User: How does this nanobody sit on its target, a nucleotidyltransferase family protein from Negativibacillus?

Target: MNKQPFLSAIVMACGKGRRFGGNKLTALLDGKELIRYTLDALPAHRFGEILVVTCHPEVMELVSQYPAPFRCIRTDDEQGEQDSTIRCGVRELSLQSEGCLFVAADQPLKLTSSLEQQVDTFVECWQRGEECFVALSFAGKKGNPVFFPKSSYPQLAALLPGQTGSTVLKAHPEQLVLSPAQHPWEMADVDRPEDLLELERIVQENICRNIL

Starting nanobody: EVQLVESGGGVVQPGGSLRLSCAASGFTFSEYVMYWYRQAAGIERELIAAISPRGRAIYVDSVKGRFTISRDNSENTMYLQMNSLRAEDTGLYYCARPDEEDDFGERLKNRKLSWGQGTLVTVSS

A model of the two together, with the target as the first chain:
């Protein structure tokens, strides 16, 4: 009988989106709030907890509509710096947590099936007793989200100002495993209002029955 | 091969109007978001308007209410109607299309654009 780890996810949802004139995470992509794409894509049944870390009241309200295992973690860092958001989320992890997926809230087009495979890859590594980092990738280029093993939590909790999860990842290059995304657009993020127009095109082209 | 050809630039007095066109060929125009950029002397090119395949438009604050972006997918042409022109609107106006390569392999903000050669707009008193 194979053991199953308690897995966590941290959704990094405190960025301001300075070019939006407002909170980009609640801006509409094809009529649906940007962050909902990210939250809805997560294979929630695979996680014991999903922590949405945010400083935005409108994101807190939106997350309150999601069932377990989603919950909201408020951060006081209104500037949304990655180091602060990561420390905040890691502090709130369950003591049972054996691995944590760090998810960028502004990358809306992940396929649940790609994320499921990423979870499978991490679980297989964990079951072999290996300390693996598992990054979603396309064409050999790593991106987000990234699974971090429990052994890395102290380093994440100790990030200095200006450091990120990549700082920790780069300290362990031999432990990195790439999990392939199915489409290049799964790697896209939203920084500017015109990015929504580009992603809207992709959403509409791929609303064929089993995508989005 | 992607080709974008701007036209309609010229010299106009403040308060005047111009209509720019961008004729596109070498790709399926109706599937792409299209952009207008402008470049004033000594400044980087700046986005001024964007339009989706179905006609949803976005404008920067400095041109809202004065400029209108539109497209005719049957003629593979994008337009920029510029009204109430000001001296600060002087510059070289480019149409642009996002390139397919690597746009989504990293981030949208790192995407490369295909550019036209530009059309000059001069607003002079």
């Amino acid at each position: 009988m194979n053991k199953q780890p308690f897995l966590s996810a941290i959704v990094m949802a405190c960025g301001k989106g300075r070019r939006f004139g407002g909170n980009k995470l609640t801006a509409l992509l094809d009529g649906k709030e940007l962050i909902r794409y990210t939250l809805d894509a997560l294979p929630a049944h695979r996680f014991g907890e999903i922590l949405v870390v945010t400083c935005h009241p409108e994101v807190m309200e939106l997350v309150s509509q999601y069932p377990a295992p989603f919950r909201c973690i408020r951060t006081d860092d209104e500037q949304g710096e990655q180091d602060s958001t990561i420390r905040c989320g890691v502090r709130e992890l369950s003591l049972q947590s054996e691995g944590c997926l760090f998810v960028a809230a502004d990358q809306p087009l992940k396929l649940t099936s790609s994320l499921e495979q990423q979870v499978d890859t991490f679980v297989e590594c964990w079951q072999r007793g290996e300390e693996c980092f598992v990054a979603l990738s396309f064409a050999g280029k790593k991106g987000n989200p990234v699974f971090f093993p429990k052994s890395s939590y102290p380093q994440l909790a100790a990030l200095l100002p200006g450091q990120t999860g990549s700082t920790v990842l780069k300290a362990h290059p031999e432990q990195l495993v790439l999990s392939p995304a199915q489409h290049p657009w799964e790697m896209a993020d939203v920084d500017r209002p015109e990015d929504l127009l580009e992603l809207e095109r992709i959403v509409q082209e791929n609303i064929c029955r089993n995508i989005l | 091969e992607v080709q974008l050809v701007e036209s309609g630039g010229g010299v106009v007095q403040p308060g005047g109007s111009l209509r720019l066109s961008c004729a596109a060929s070498g790709f399926t125009f109706s599937e792409y978001v299209m952009y207008w950029y402008r470049q004033a002397a000594g400044i980087e090119r700046e986005l001024i308007a964007a339009i989706s395949p179905r006609g949803r438009a976005i404008y920067v604050d400095s041109v809202k209410g004065r400029f209108t972006i539109s497209r005719d997918n049957s003629e593979n042409t994008m337009y920029l109607q510029m009204n109430s022109l000001r001296a600060e609107d002087t510059g070289l106006y480019y149409c642009a299309r996002p390139d397919e390569e690597d746009d989504f392999g990293e981030r949208l903000k790192n995407r490369k654009l295909s550019w036209g050669q530009g059309t000059l707009v001069t607003v002079s008193s």

Model: All structures and binding changes here are computed predictions, not observations. Numbering runs sequentially along each chain.

The binder mainly covers the target's C-terminal helices. Its Val33, Ser52 and Ile58 surround target Leu197, while its Tyr35 hydrogen-bonds to target Glu198. In CDR3, Phe104 and Leu108 cover a largely nonpolar target patch including Trp185, Ala188, Leu199 and Ile202. Salt bridges add to this packing.

User: What does R107L do?

Model: It gives a predicted loss. Binder Arg107 forms a salt bridge with target Asp189, which leucine cannot make. The variant has no reliable pose, so that explanation is an inference.

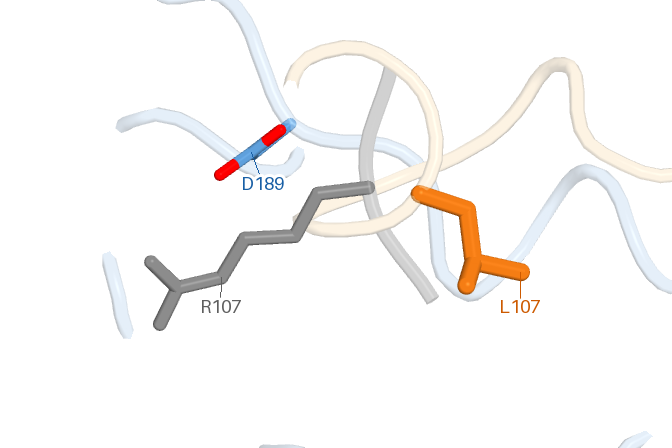
R107L overlaid on the earlier pose near target Asp189, with the old side chain gray, the new orange and target residues blue. Dashes in these pictures mark polar contacts in a single prediction; the description keeps to bonds found in a majority of the models.

User: And R56S+E100R?

Model: This pair brings a large predicted gain and becomes the incumbent. Binder Arg56 touches target Leu197 and pairs with Glu200; the smaller Ser56 hydrogen-bonds to that glutamate, as binder Ser52 now does too. Binder Glu100 only grazes target Arg201, whereas Arg100 rests against it and bridges to target Glu205, despite the nearby positive charges of target Arg201 and Arg209. Either mutation could be responsible.

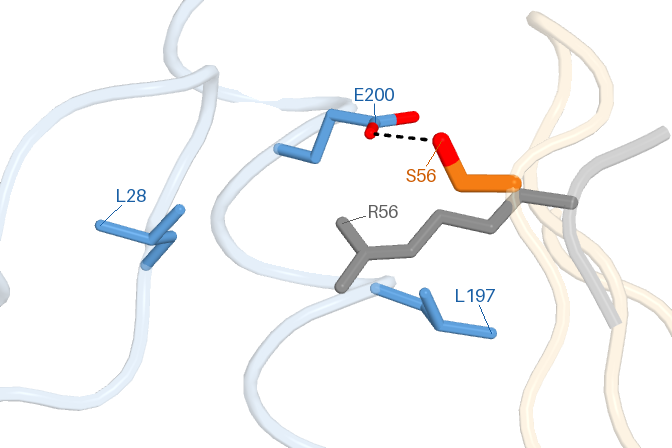
R56S beside target Leu28, Leu197 and Glu200.

User: How does V33Y compare?

Model: It comes out far behind in the prediction. Val33 in CDR1 lies against target Leu197, Glu198 and Arg201. No dependable pose emerges with tyrosine, whose ring is probably too large for that space.

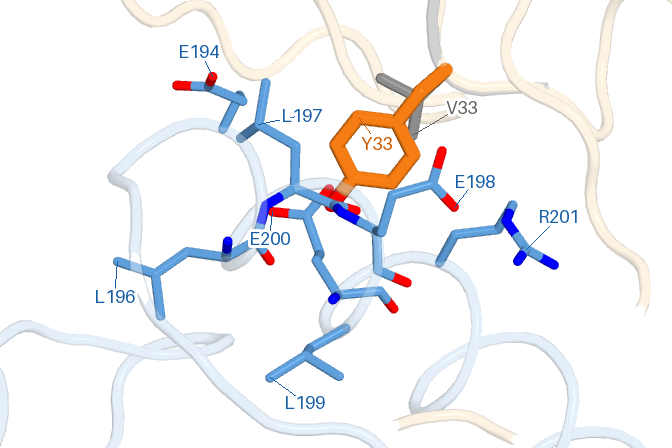
V33Y overlaid on the earlier pose near target Leu197, Glu198 and Arg201.

User: What about R107L on this incumbent?

Model: Predicted affinity decreases again. The salt bridge to target Asp189 disappears, and binder Leu107 finds no lasting contact. A nonpolar side chain seems to offer this acidic loop little.

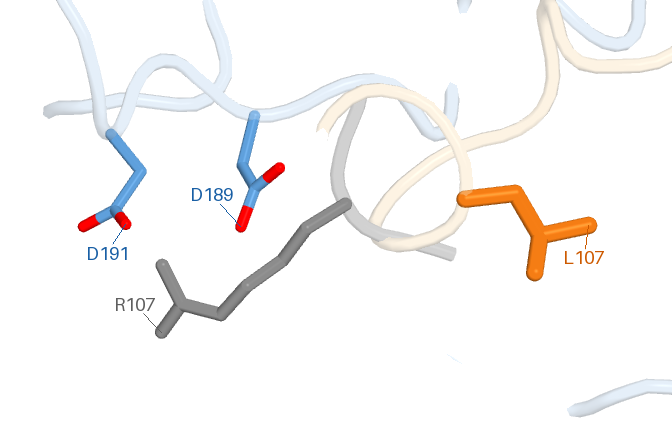
R107L beside target Asp189 and Asp191.

User: What happens with S52Y?

Model: The result is a large predicted loss. Ser52 in CDR2 touches target Leu197 while hydrogen-bonding to Glu200. The tyrosine variant cannot be placed with confidence; its ring likely crowds the helix and carries the hydroxyl beyond its partner.

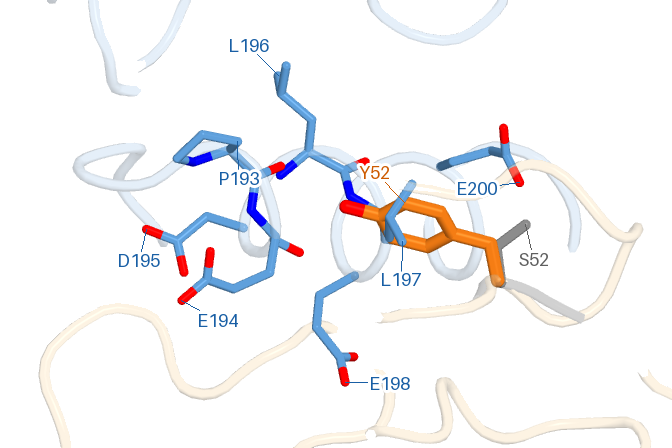
S52Y overlaid on the earlier pose near target Leu197 and Glu200.

User: And G105P?

Model: It comes out ahead in the prediction and is carried forward. Binder Gly105 hardly reaches target Met187, but proline lies against both Met187 and Ala188. Its ring adds nonpolar surface and may stiffen CDR3. Nearby, binder Asp103 gains contact with target Trp185, and binder Leu108 trades target Leu199 for Ile202.

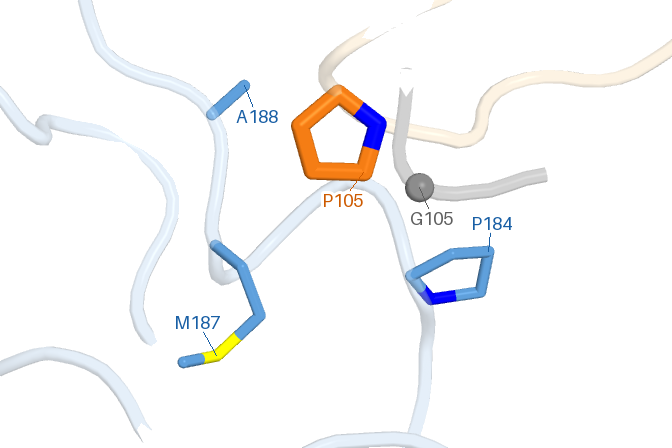
G105P near target Pro184, Met187 and Ala188, with the old binder overlaid on the new pose.

User: What does K109E change?

Model: Predicted affinity decreases. Binder Lys109 forms salt bridges with target Asp189 and Asp191, plus a backbone hydrogen bond to Arg192. Glutamate instead pairs with target Arg19 and touches Arg192, apparently a poor exchange for a positive charge beside the aspartates.

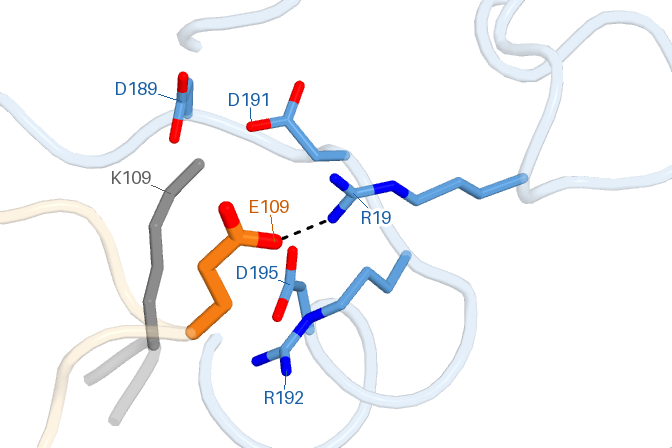
K109E among target Arg19, Asp189, Asp191 and Arg192.

User: How about I58G+K109Q?

Model: The pair falls far behind in the prediction, with no trustworthy pose. Glycine removes the binder side chain covering target Pro193, Glu194 and Leu197, while glutamine removes the charge facing target Asp189 and Asp191. Both could hurt, and their shares cannot be separated.

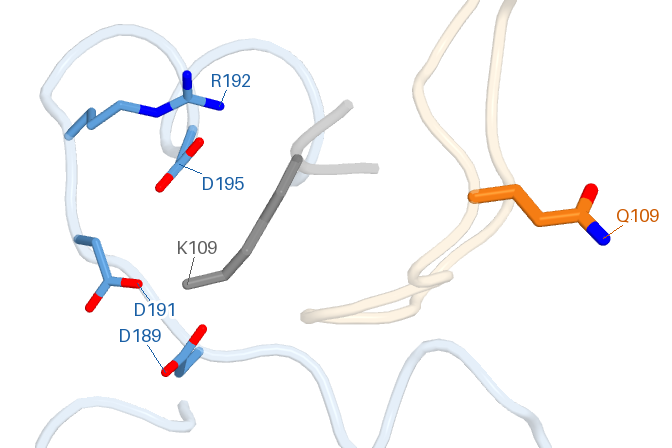
K109Q overlaid on the earlier pose near target Asp189, Asp191 and Arg192.

User: And L108H?

Model: Predicted affinity decreases sharply. Binder Leu108 contacts target Ile202, whereas histidine hydrogen-bonds to target Asp189 and Asp195, and the pose shifts. Binder Asp103 also loses its contacts with target Trp185, Arg201 and Ile202. The new polar bonds seem not to repay the disturbed packing.

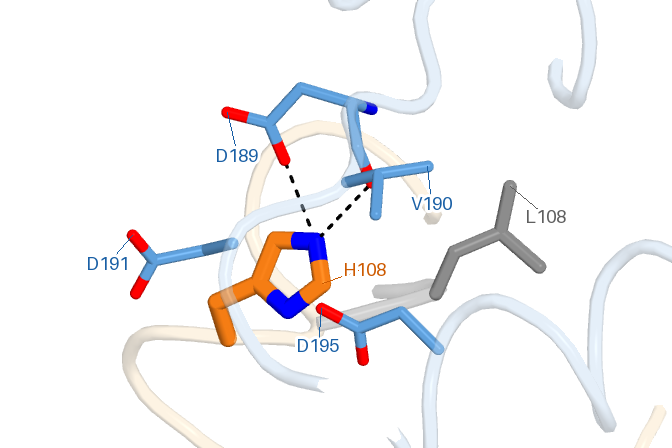
L108H near target Asp189 and Asp195, with the old binder overlaid on the new pose.

User: How does S56N+I58V fare?

Model: It shows a predicted loss. Binder Asn56 keeps the hydrogen bond to target Glu200, and binder Val58 still meets target Pro193, Glu194 and Leu197, so the local contacts do not explain it. Farther away, binder Asp103 and Leu108 lose touch with target Ile202.

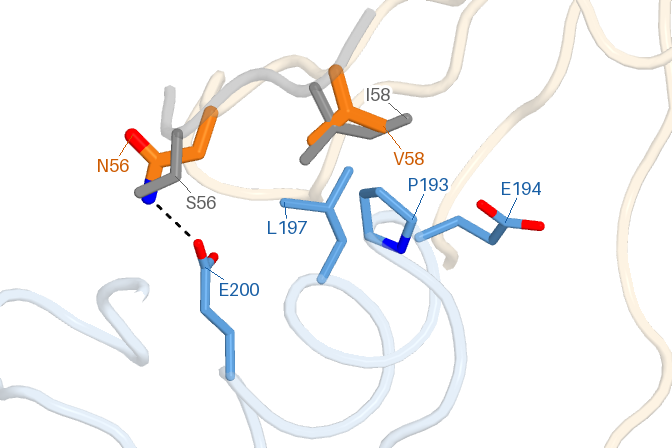
S56N+I58V beside target Pro193, Glu194, Leu197 and Glu200.

User: What about I58V alone?

Model: It is about level in the prediction, and the incumbent stays. Valine, also branched and nonpolar, covers the same target residues as isoleucine. This points to S56N, alone or in combination, as the source of the pair's loss.

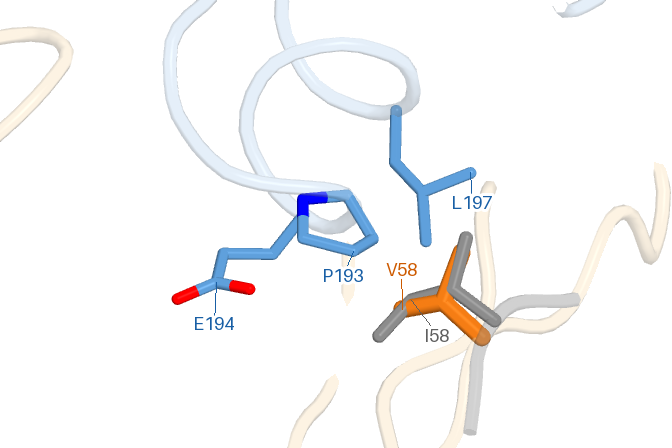
I58V beside target Pro193, Glu194 and Leu197.

User: And S56D?

Model: A large predicted loss follows. Where the binder's serine hydrogen-bonds to target Glu200, aspartate puts one negative charge beside another. Repulsion is the likely cost, even though binder Arg54 gains a salt bridge to that glutamate.

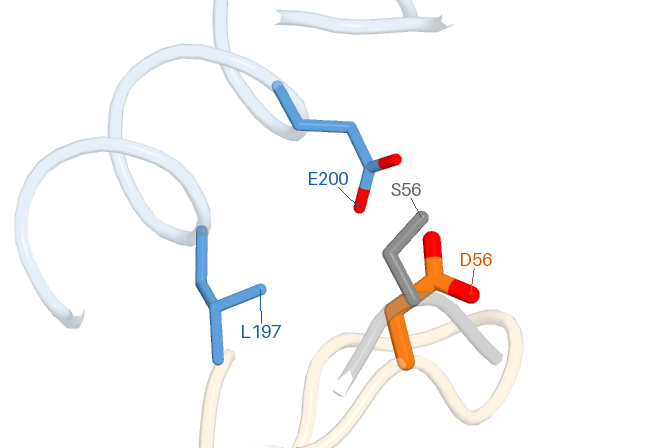
S56D beside target Leu197 and Glu200.

User: What does P98L do?

Model: Predicted affinity increases, making this the incumbent. Binder Pro98 only brushes target Glu198; leucine rests against it, plausibly along the side chain's carbon stem. Binder Tyr35 also regains its hydrogen bond to that glutamate and its contact with target Glu194. The gain comes despite binder Arg100 losing its contacts with target Arg201 and Glu205.

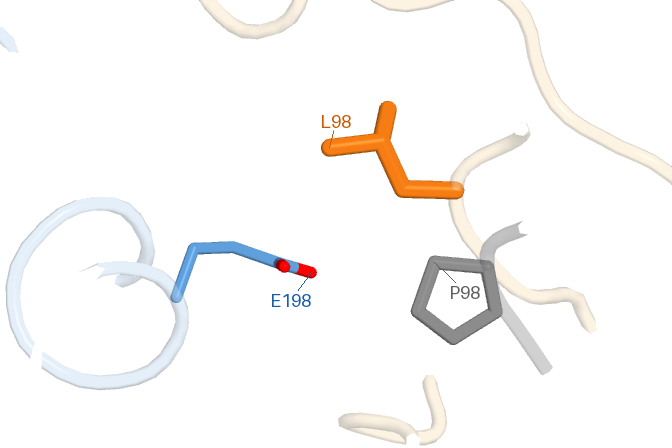
P98L beside target Glu198.

User: How does L108N compare?

Model: It comes out far behind in the prediction. In this incumbent, binder Leu108 nestles against target Asp195, Glu198 and Leu199. Asparagine instead hydrogen-bonds to the side chain and backbone of target Asp189. As with histidine, polar bonds appear to be a poor substitute for leucine's packing.

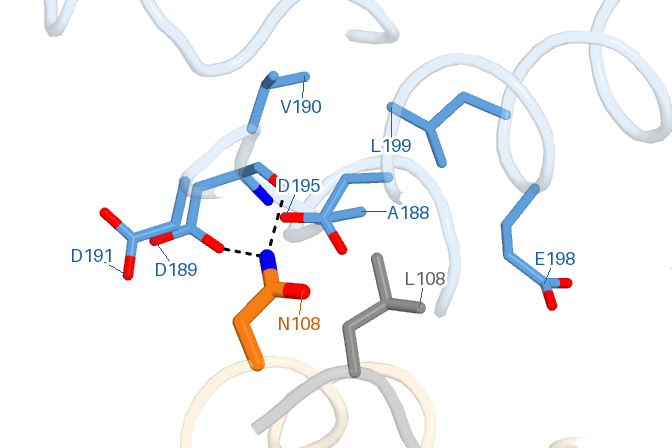
L108N among target Asp189, Asp195, Glu198 and Leu199.

User: And P105V?

Model: That mutation gives a predicted loss. Valine keeps proline's contact with target Met187 and adds Ala188, but binder Asp103 and Phe104 let go of target Pro184, and binder Leu108 of target Asp195. Proline's value may therefore lie partly in shaping the loop.

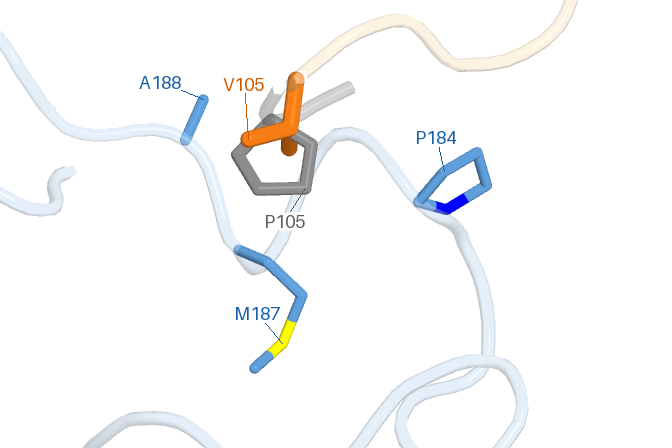
P105V beside target Pro184, Met187 and Ala188.

User: Which design is best overall?

Model: The incumbent carrying R56S+P98L+E100R+G105P, which comes out far ahead of the start in the prediction and has a confidently modelled interface.

Its sequence: EVQLVESGGGVVQPGGSLRLSCAASGFTFSEYVMYWYRQAAGIERELIAAISPRGSAIYVDSVKGRFTISRDNSENTMYLQMNSLRAEDTGLYYCARLDREDDFPERLKNRKLSWGQGTLVTVSS

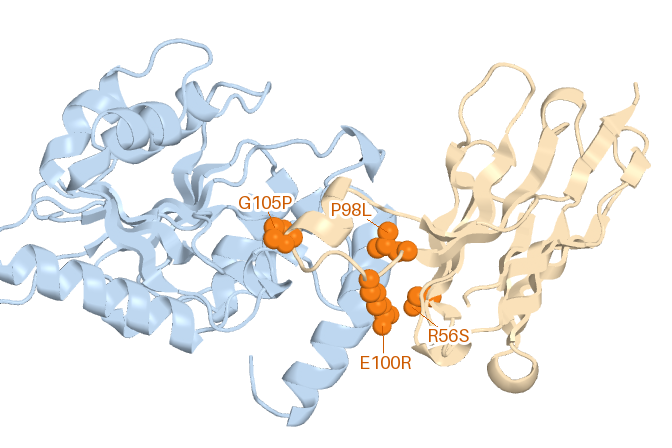
The final complex, with the target pale blue, the binder pale orange and side chains differing from the start as orange spheres.

User: What does this target want from a binder?

Model: The predictions favor close packing along the target helix bearing Glu194, Leu197 and Glu198. On the binder, that means Val33, Tyr35, Leu98 and isoleucine or valine at 58, with small hydrogen-bonding serines at 52 and 56 facing target Glu200. In CDR3, they favor proline at 105 against target Met187, leucine at 108 beside target Leu199, and positive charges at 107 and 109, although their salt bridges to the acidic loop are absent from the final model. Binder Phe104 covers the nonpolar patch but, like Tyr35, is never varied, and binder Arg100 is never tested alone.

The predictions disfavor bulky tyrosine at binder positions 33 and 52, negative charge at 56 or 109, leucine at 107, and polar replacements at 108, even ones that add hydrogen bonds.